# Substitutions in a nanobody designed against the sulfurtransferase PspE

The starting design was a nanobody (VHH) that could not be placed reliably on its target, the thiosulfate sulfurtransferase PspE from Exiguobacterium. All structures and binding outcomes described here were computed, and none was measured.

Target sequence: MKASALKRQMDFEVPVNIVDVRERDEFQEAHIAGAKNYPLSELADWIDTLDPEQEYIVLCRSGARSTQATWQMEAKGYKVVNIEDGLMSWPGEVVKGGNEQ

Starting nanobody: QVQLVESGGGLVQPGGSLRLSCAASGFSSDIDFLNWVRQPPGKGLEWVSGIRTSDDRPVYADSVEGRFTIIRDNDKKMVYLQMTSLKTEDTAVYYCAKDLGDGRSDSYDGLDHEGQGTQVTVSS

Modelled complex:
């Protein structure tokens, strides 16, 4: 799925569970509102904590890290949709996380 | 540069056990995750298991959880995959693979592997 398609779903108020697999500093600088940060480098810590009944939309900057995360999440039985073109192609607004100080 | 060489494959009966080995030359701290992947006959690659190098935290595909154990021995620069309760569906060429660099690279899609792999055949 492309980032433009995700934007369209959110504009139609379709509920989405967005997993952002970028590192914490990348997430804090800018991210899609409502996304949760699950860094790929920490995958072993969080992979078993997700709700298996939910569908997850996985993204990173370009789609490379999220493709890897998708592969491992699918092997764990999760329902996953990858954003192939990443946050770089996100046509919507972003928010900043708590690093203003 | 890290190079990965797989060994330990063979022919086993269903229900049997086998231990695969992966020798990691040039092992360094910039490798965050070491993995086993497999390619069944006529199919694409499947991720099987991985281990985080900072604390040896393992992760398993659901299809192998409870049957396979990934083990890292940093002193010997080895990663093992201990396989038990083998099924015919486990028949594949097995590769060990490293993660993409620091996880920020746009140059790689998926896991990076360089070895020839090791054949595991589970047949009665």
């Amino acid at each position: 799925m492309k980032a433009s398609a995700l934007k369209r779903q959110m504009d139609f108020e379709v509920p989405v569970n967005i997993v952002d697999v970028r590192e914490r500093d990348e997430f804090q600088e800018a991210h899609i509102a409502g996304a949760k940060n699950y860094p790929l480098s920490e995958l072993a810590d969080w992979i078993d904590t997700l709700d298996p009944e939910q569908e997850y939309i996985v993204l990173c900057r370009s789609g490379a890290r999220s493709t890897q995360a998708t592969w491992q999440m699918e092997a764990k039985g999760y329902k996953v949709v990858n954003i192939e073109d990443g946050l770089m192609s996100w046509p919507g607004e972003v928010v900043k996380g708590g690093n203003e100080q | 540069q890290v190079q990965l060489v797989e060994s330990g494959g063979g022919l086993v009966q269903p229900g049997g056990s086998l231990r695969l080995s992966c020798a990691a030359s040039g092992f360094s701290s910039d490798i965050d995750f070491l993995n086993w992947v497999r390619q069944p006959p006529g199919k694409g690659l499947e991720w099987v298991s991985g281990i985080r190098t900072s604390d040896d935290r393992p992760v398993y595909a659901d299809s192998v959880e409870g049957r396979f154990t990934i083990i890292r021995d940093n002193d010997k620069k080895m990663v093992y995959l201990q396989m038990t309760s083998l099924k015919t569906e486990d028949t594949a060429v097995y590769y060990c693979a490293k993660d993409l660099g620091d996880g920020r690279s746009d140059s790689y899609d998926g896991l990076d592997h360089e070895g020839q792999g090791t054949q595991v055949t589970v047949s009665s």

Residues are numbered sequentially along each chain, not by an antibody scheme, and belong to the nanobody unless assigned to the target. Each variant was built on, and compared with, the best design so far, termed the incumbent.

## Arg52Lys and Gly110Ser

Arg52, in the second binding loop (CDR2), became lysine, and Gly110, in CDR3, became serine. Neither had assignable contacts. The variant was predicted to lose affinity. It also lacked a reliable pose, leaving the loss unexplained.

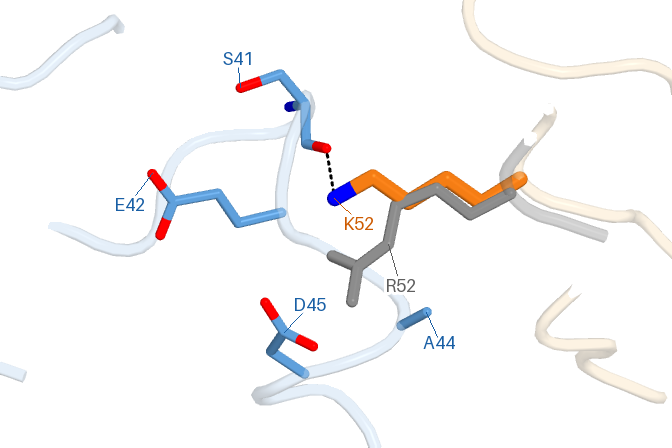
Arg52Lys, with the old side chain in gray, the new in orange, and target Ser41, Glu42, Ala44 and Asp45 in blue. In every panel, a dashed line is a polar contact in that particular model; the discussion ignores those that don't recur across predictions.

## Arg57Phe and Leu111Ile

An aromatic ring replaced the charged Arg57 in CDR2, and Leu111 in CDR3 became its β-branched isomer. The computed verdict was an impaired binder. Its placement remained too uncertain to suggest why.

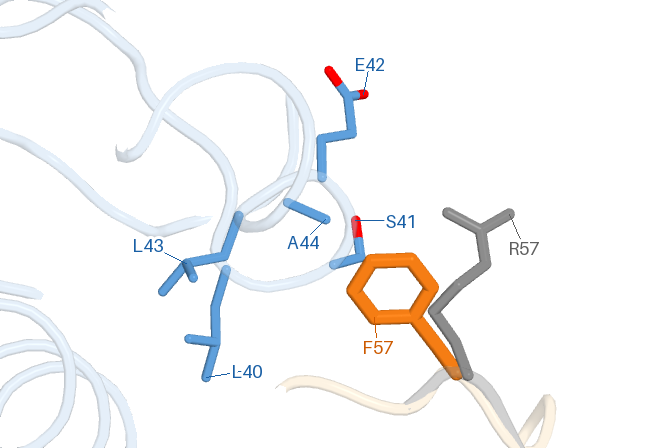
Arg57Phe with target Leu40 to Ala44, the incumbent overlaid on the variant's pose.

## Ser105Met and Leu111Asp

Within CDR3, Ser105 became hydrophobic and Leu111 acidic. A loss of affinity was predicted, again without interpretable contacts, and the starting design remained the incumbent.

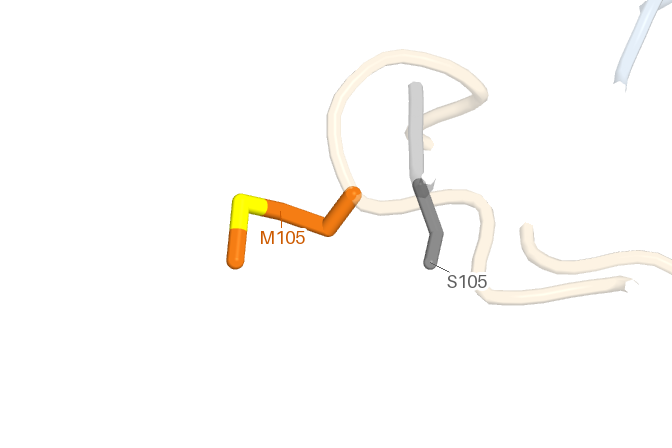
Ser105Met, with no target residue near enough to draw.

## Gly103Tyr and Asp106Thr

Also in CDR3, Gly103 acquired an aromatic side chain and Asp106 gave up its charge. With these swapped in, the nanobody was modelled as a far stronger binder and became the incumbent.

A defined pose emerged, with Tyr103 lying against target Leu40 and Ser41 and hydrogen-bonding through its backbone to target Arg65. Thr106 made no persistent contact. The tyrosine plausibly anchored the loop, although removing the acid may also have helped.

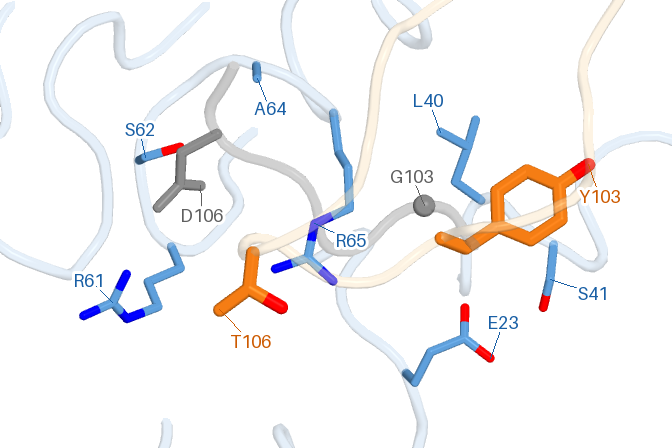
Gly103Tyr and Asp106Thr with target residues including Leu40, Ser41, Arg61 and Arg65.

## Arg57Lys and Arg104Asn

Arg57 had rested on target Ala44 and hydrogen-bonded to its backbone, while Arg104 had lain against target Glu23 and formed a salt bridge with target Asp25. The variant with lysine and asparagine at these positions was expected to lose affinity.

Lys57 kept the arginine's contacts and added a salt bridge to target Asp45, but Asn104 only grazed target Ala64. The pose shifted and Tyr103 lost both its packing and its hydrogen bond, which may have outweighed the new charge pair.

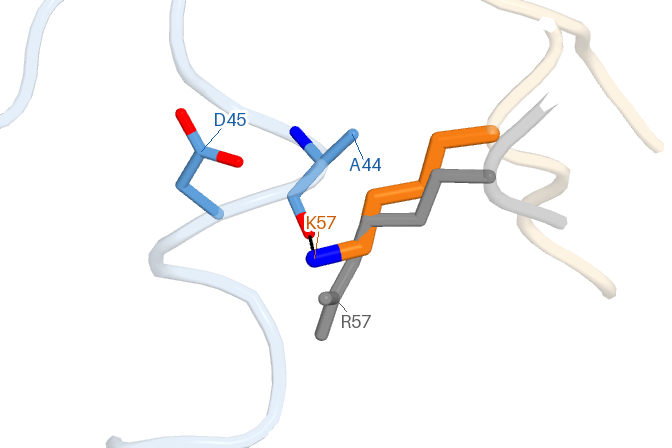
Arg57Lys with target Ala44 and Asp45.

## Phe33Tyr and Arg57Lys

Arg57Lys was next paired with a hydroxyl added to Phe33, a CDR1 residue that had only brushed target Ala44 and Gln72. The prediction was an improved binder, and both substitutions were carried forward.

Tyr33 hydrogen-bonded to the target backbone at Ser41, Leu43 and Ala44, and Lys57 again paired with target Asp45. In a shifted pose, Val59 met target Leu43, while Tyr103 and Arg104 lost packing. The new polar contacts probably drove the gain, though neither substitution was tested alone.

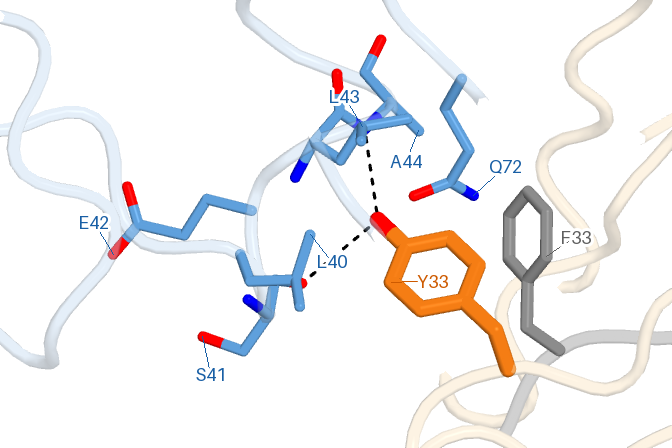
Phe33Tyr with target Leu40 to Ala44 and Gln72.

## Arg104Asp and Leu111Phe

Arg104, the partner of target Asp25, was reversed in charge, and Leu111, in marginal contact with target Trp71, was enlarged. Predicted affinity was about level, so the incumbent stayed.

Asp104 had no stable partner, but Phe111 packed against target Gln68, Trp71 and Gln72. Asp102 paired with target Arg65, and target Trp71 gained contact with Asp109 while losing it with Trp47. Gains and losses may have cancelled.

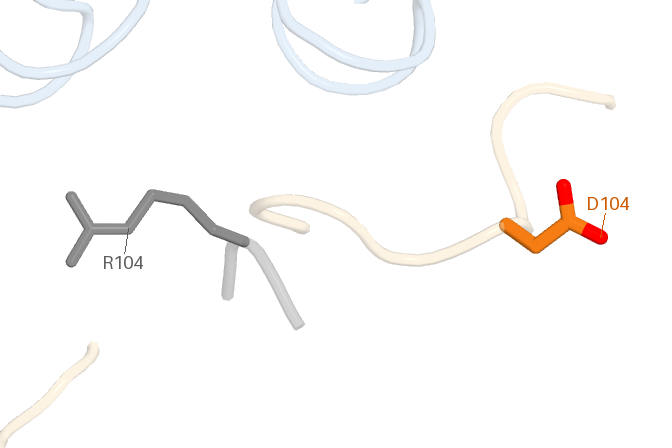
Arg104Asp, the incumbent overlaid on the variant's pose, with no target residue near enough to draw.

## Arg104Asp and Thr106Asp

The same reversal was combined with a return to aspartate at Thr106, which had no regular contact. The nanobody ended up with much the same modelled affinity, and the incumbent was kept.

The bridge to target Asp25 disappeared, Asp106 skimmed target Ser62, and Asp99 gained a hydrogen bond to target Gln68. That bridge therefore appeared replaceable.

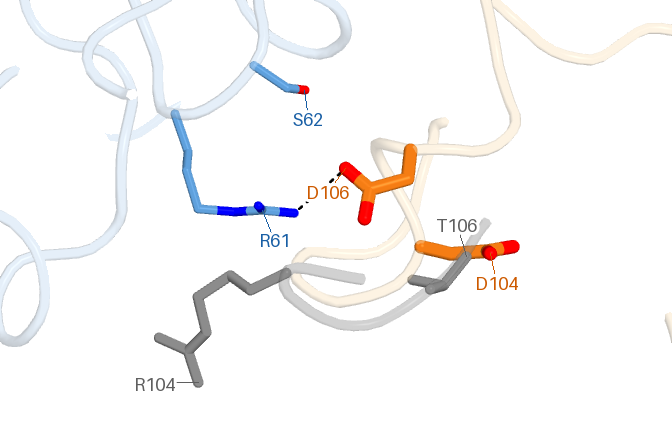
Arg104Asp and Thr106Asp with target Arg61 and Ser62, the incumbent overlaid on the variant's pose.

## Tyr33Phe and Tyr108Phe

Hydroxyls were removed from Tyr33, which had bonded to the target backbone, and from Tyr108 in CDR3, which had no lasting contact. This variant was predicted to lose affinity.

Phe33 barely reached target Ala44, and Phe108 remained disengaged. The missing hydrogen bonds at position 33 were the likelier cause, since phenylalanine offers the ring without a donor or acceptor.

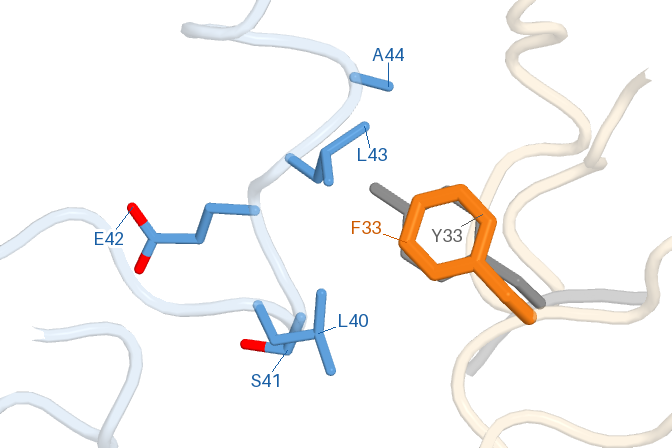
Tyr33Phe with target Leu40 to Ala44.

## Tyr33Leu and Leu100Phe

Leucine replaced the backbone-bonding Tyr33, and phenylalanine replaced Leu100, a CDR3 residue lightly touching target Ala64 and Gln68. The modelled result was an impaired binder.

Neither new residue held a contact, and Val59 left target Leu43. Tyr103 and Arg104 regained packing, apparently too little to compensate for a shorter, nonpolar side chain at position 33.

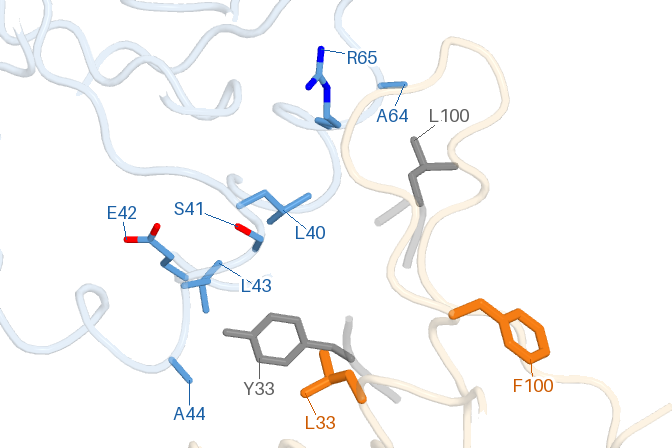
Tyr33Leu and Leu100Phe with target Leu40 to Ala44, Ala64 and Arg65.

## Asp32Tyr and Tyr33Gln

In CDR1, Asp32 became tyrosine and Tyr33 became glutamine. Both had rested against target Ser41. Predicted affinity fell.

Tyr32 preserved that contact, but Gln33 hydrogen-bonded to target Gln72 instead of the backbone segment, and Leu45 and Trp47 lost their packing on target Trp71. Polarity alone seemed insufficient to replace Tyr33.

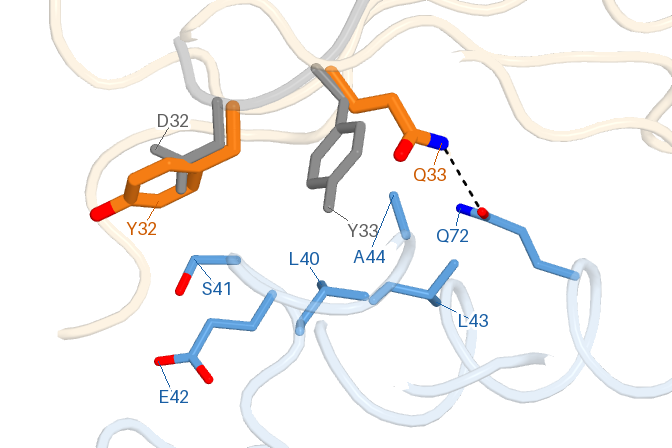
Asp32Tyr and Tyr33Gln with target Leu40 to Ala44 and Gln72.

## Arg52Asn and Arg104Asp

Arg52, salt-bridged to target Asp45, was neutralized, and Arg104, bridged to target Asp25, was made acidic. Together these yielded a far weaker predicted binder.

No dependable pose remained. Because Arg104Asp had twice been tolerated in other pairings, the loss of Arg52 was the more probable cause.

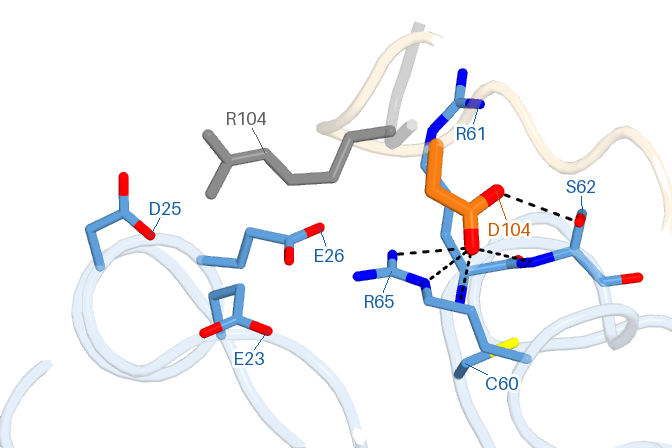
Arg104Asp with target residues including Glu23, Asp25, Glu26 and Arg61.

## Leu100Asp and Leu111Ile

Leu100, which had grazed target Ala64 and Gln68, became aspartate, and Leu111, which had grazed target Trp71, became isoleucine. The variant was predicted to gain affinity and became the incumbent.

Asp100 made no consistent contact, whereas Ile111 packed against target Gln68 and Trp71 and bonded through its backbone to that glutamine. Leu45 exchanged packing for a backbone hydrogen bond with target Trp71, and Val59 reached target Ile47. Against this, Lys57 lost its hydrogen bond, Tyr33 lost some packing, and Glu65 approached the like-charged target Asp48.

A closer fit at position 111 may explain the gain. However, Leu111Ile had fared worse alongside Arg57Phe, and Asp100 could have contributed indirectly.

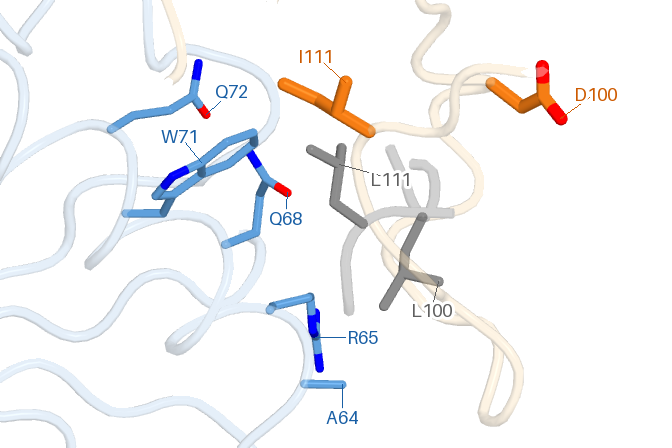
Leu100Asp and Leu111Ile with target Ala64, Arg65, Gln68, Trp71 and Gln72.

## Tyr33Asn and Arg104Thr

Small polar residues replaced Tyr33, still bonded to the target backbone, and Arg104, which contacted target Glu23 and Asp25. The computed verdict was a severely impaired binder.

It could not be placed with confidence. Asparagine was probably too short to stand in for tyrosine, though Thr104 may have added to the loss.

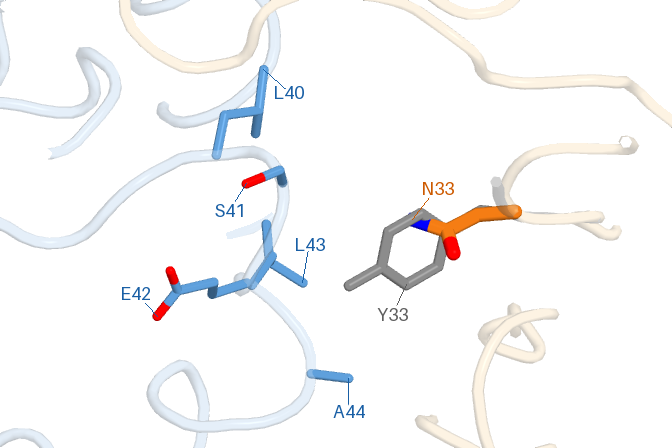
Tyr33Asn with target Leu40 to Ala44, overlaid on the incumbent's pose.

## Lys57Phe and Ile111Ser

Lys57, paired with target Asp45, became aromatic, and Ile111, seated on target Gln68 and Trp71, became small and polar. Predicted affinity dropped sharply.

The pose was unresolved, but phenylalanine cannot form a salt bridge and serine offers little packing surface, so either could have been responsible.

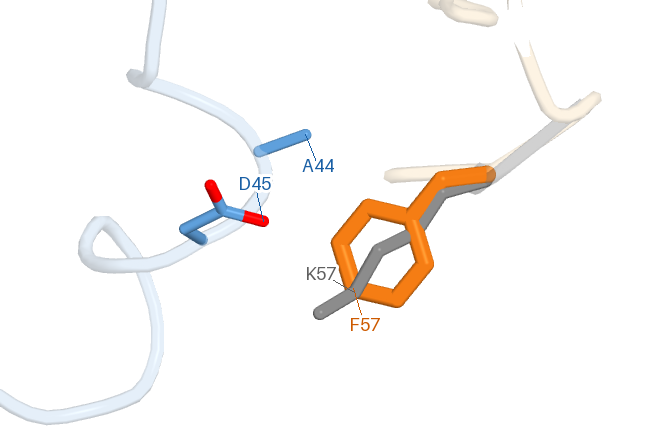
Lys57Phe with target Ala44 and Asp45, overlaid on the incumbent's pose.

## Val59Trp and Tyr108Asn

Val59, just beyond CDR2, had sat against target Leu43, Ala44 and Ile47, and Tyr108 by now lay on target Leu40, Ala64 and Arg65. With tryptophan and asparagine swapped in, the nanobody was expected to bind far more weakly.

No reliable placement was found. Crowding at position 59 and lost aromatic packing at position 108 were both plausible causes.

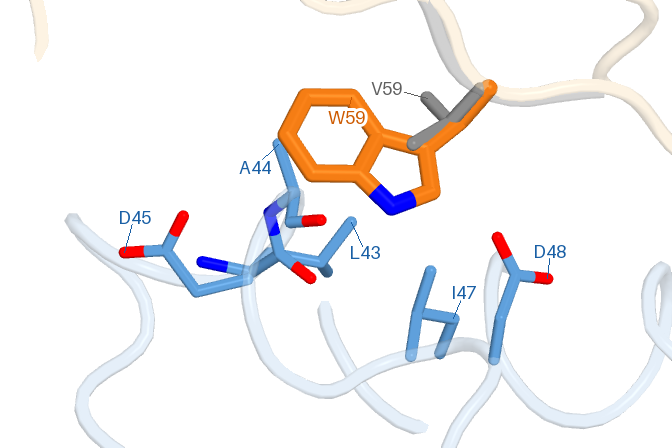
Val59Trp with target Leu43, Ala44, Asp45, Ile47 and Asp48, overlaid on the incumbent's pose.

## Tyr33Gln and Arg104Ile

Glutamine replaced Tyr33 at the target backbone, and isoleucine replaced Arg104 beside target Glu23 and Asp25. The variant was predicted to suffer a large loss of affinity.

Its contacts could not be established, but the result was consistent with the decline in every other variant that removed Tyr33.

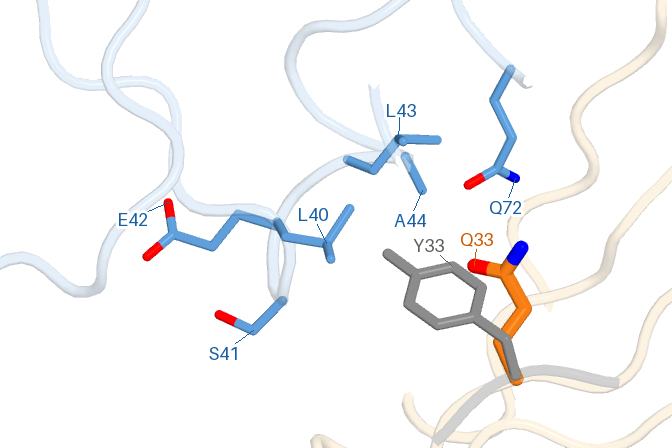
Tyr33Gln with target Leu40 to Ala44 and Gln72, overlaid on the incumbent's pose.

## The best design and what the predictions favored

The best design carried Phe33Tyr, Arg57Lys, Leu100Asp, Gly103Tyr, Asp106Thr and Leu111Ile. It ranked far above the start in predicted binding, and its interface was modelled with confidence.

Final nanobody: QVQLVESGGGLVQPGGSLRLSCAASGFSSDIDYLNWVRQPPGKGLEWVSGIRTSDDKPVYADSVEGRFTIIRDNDKKMVYLQMTSLKTEDTAVYYCAKDDGDYRSTSYDGIDHEGQGTQVTVSS

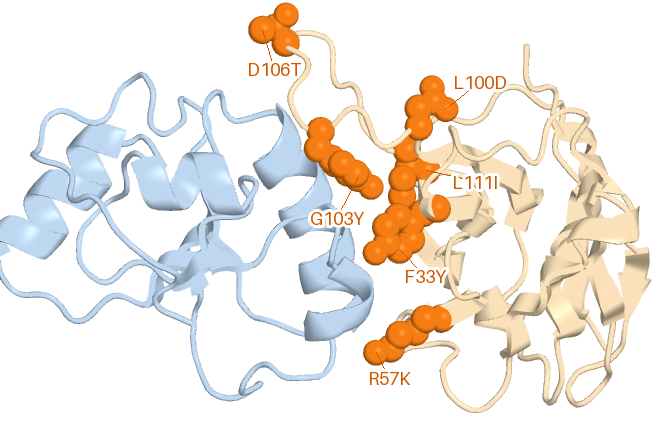
The final complex, with the target in pale blue, the nanobody in pale orange and the substituted side chains as orange spheres.

Because substitutions came in pairs, preferences at single positions remain inferences. The predictions most consistently favored tyrosine at position 33, whose ring can hold a hydroxyl against the target backbone at Ser41, Leu43 and Ala44. They also favored positive residues at 52 and 57 facing target Asp45, and a compact hydrophobic residue at 59 against target Leu43, Ala44 and Ile47.

In CDR3, the preferred arrangement placed tyrosines at 103 and 108 around target Leu40 and Arg65, and a hydrophobic residue such as isoleucine at 111 on target Gln68 and Trp71. Framework residues, which were never varied, completed the interface: Val37, Leu45 and Trp47 met target Trp71, while Asp62 and Glu65 paired with target Lys76. The salt bridge from Arg104 appeared less important.

The predictions disfavored variants that replaced Tyr33, removed the positive charge at 52 or 57, combined a bulky residue at 59 with a small one at 108, or put a small polar or acidic side chain at 111.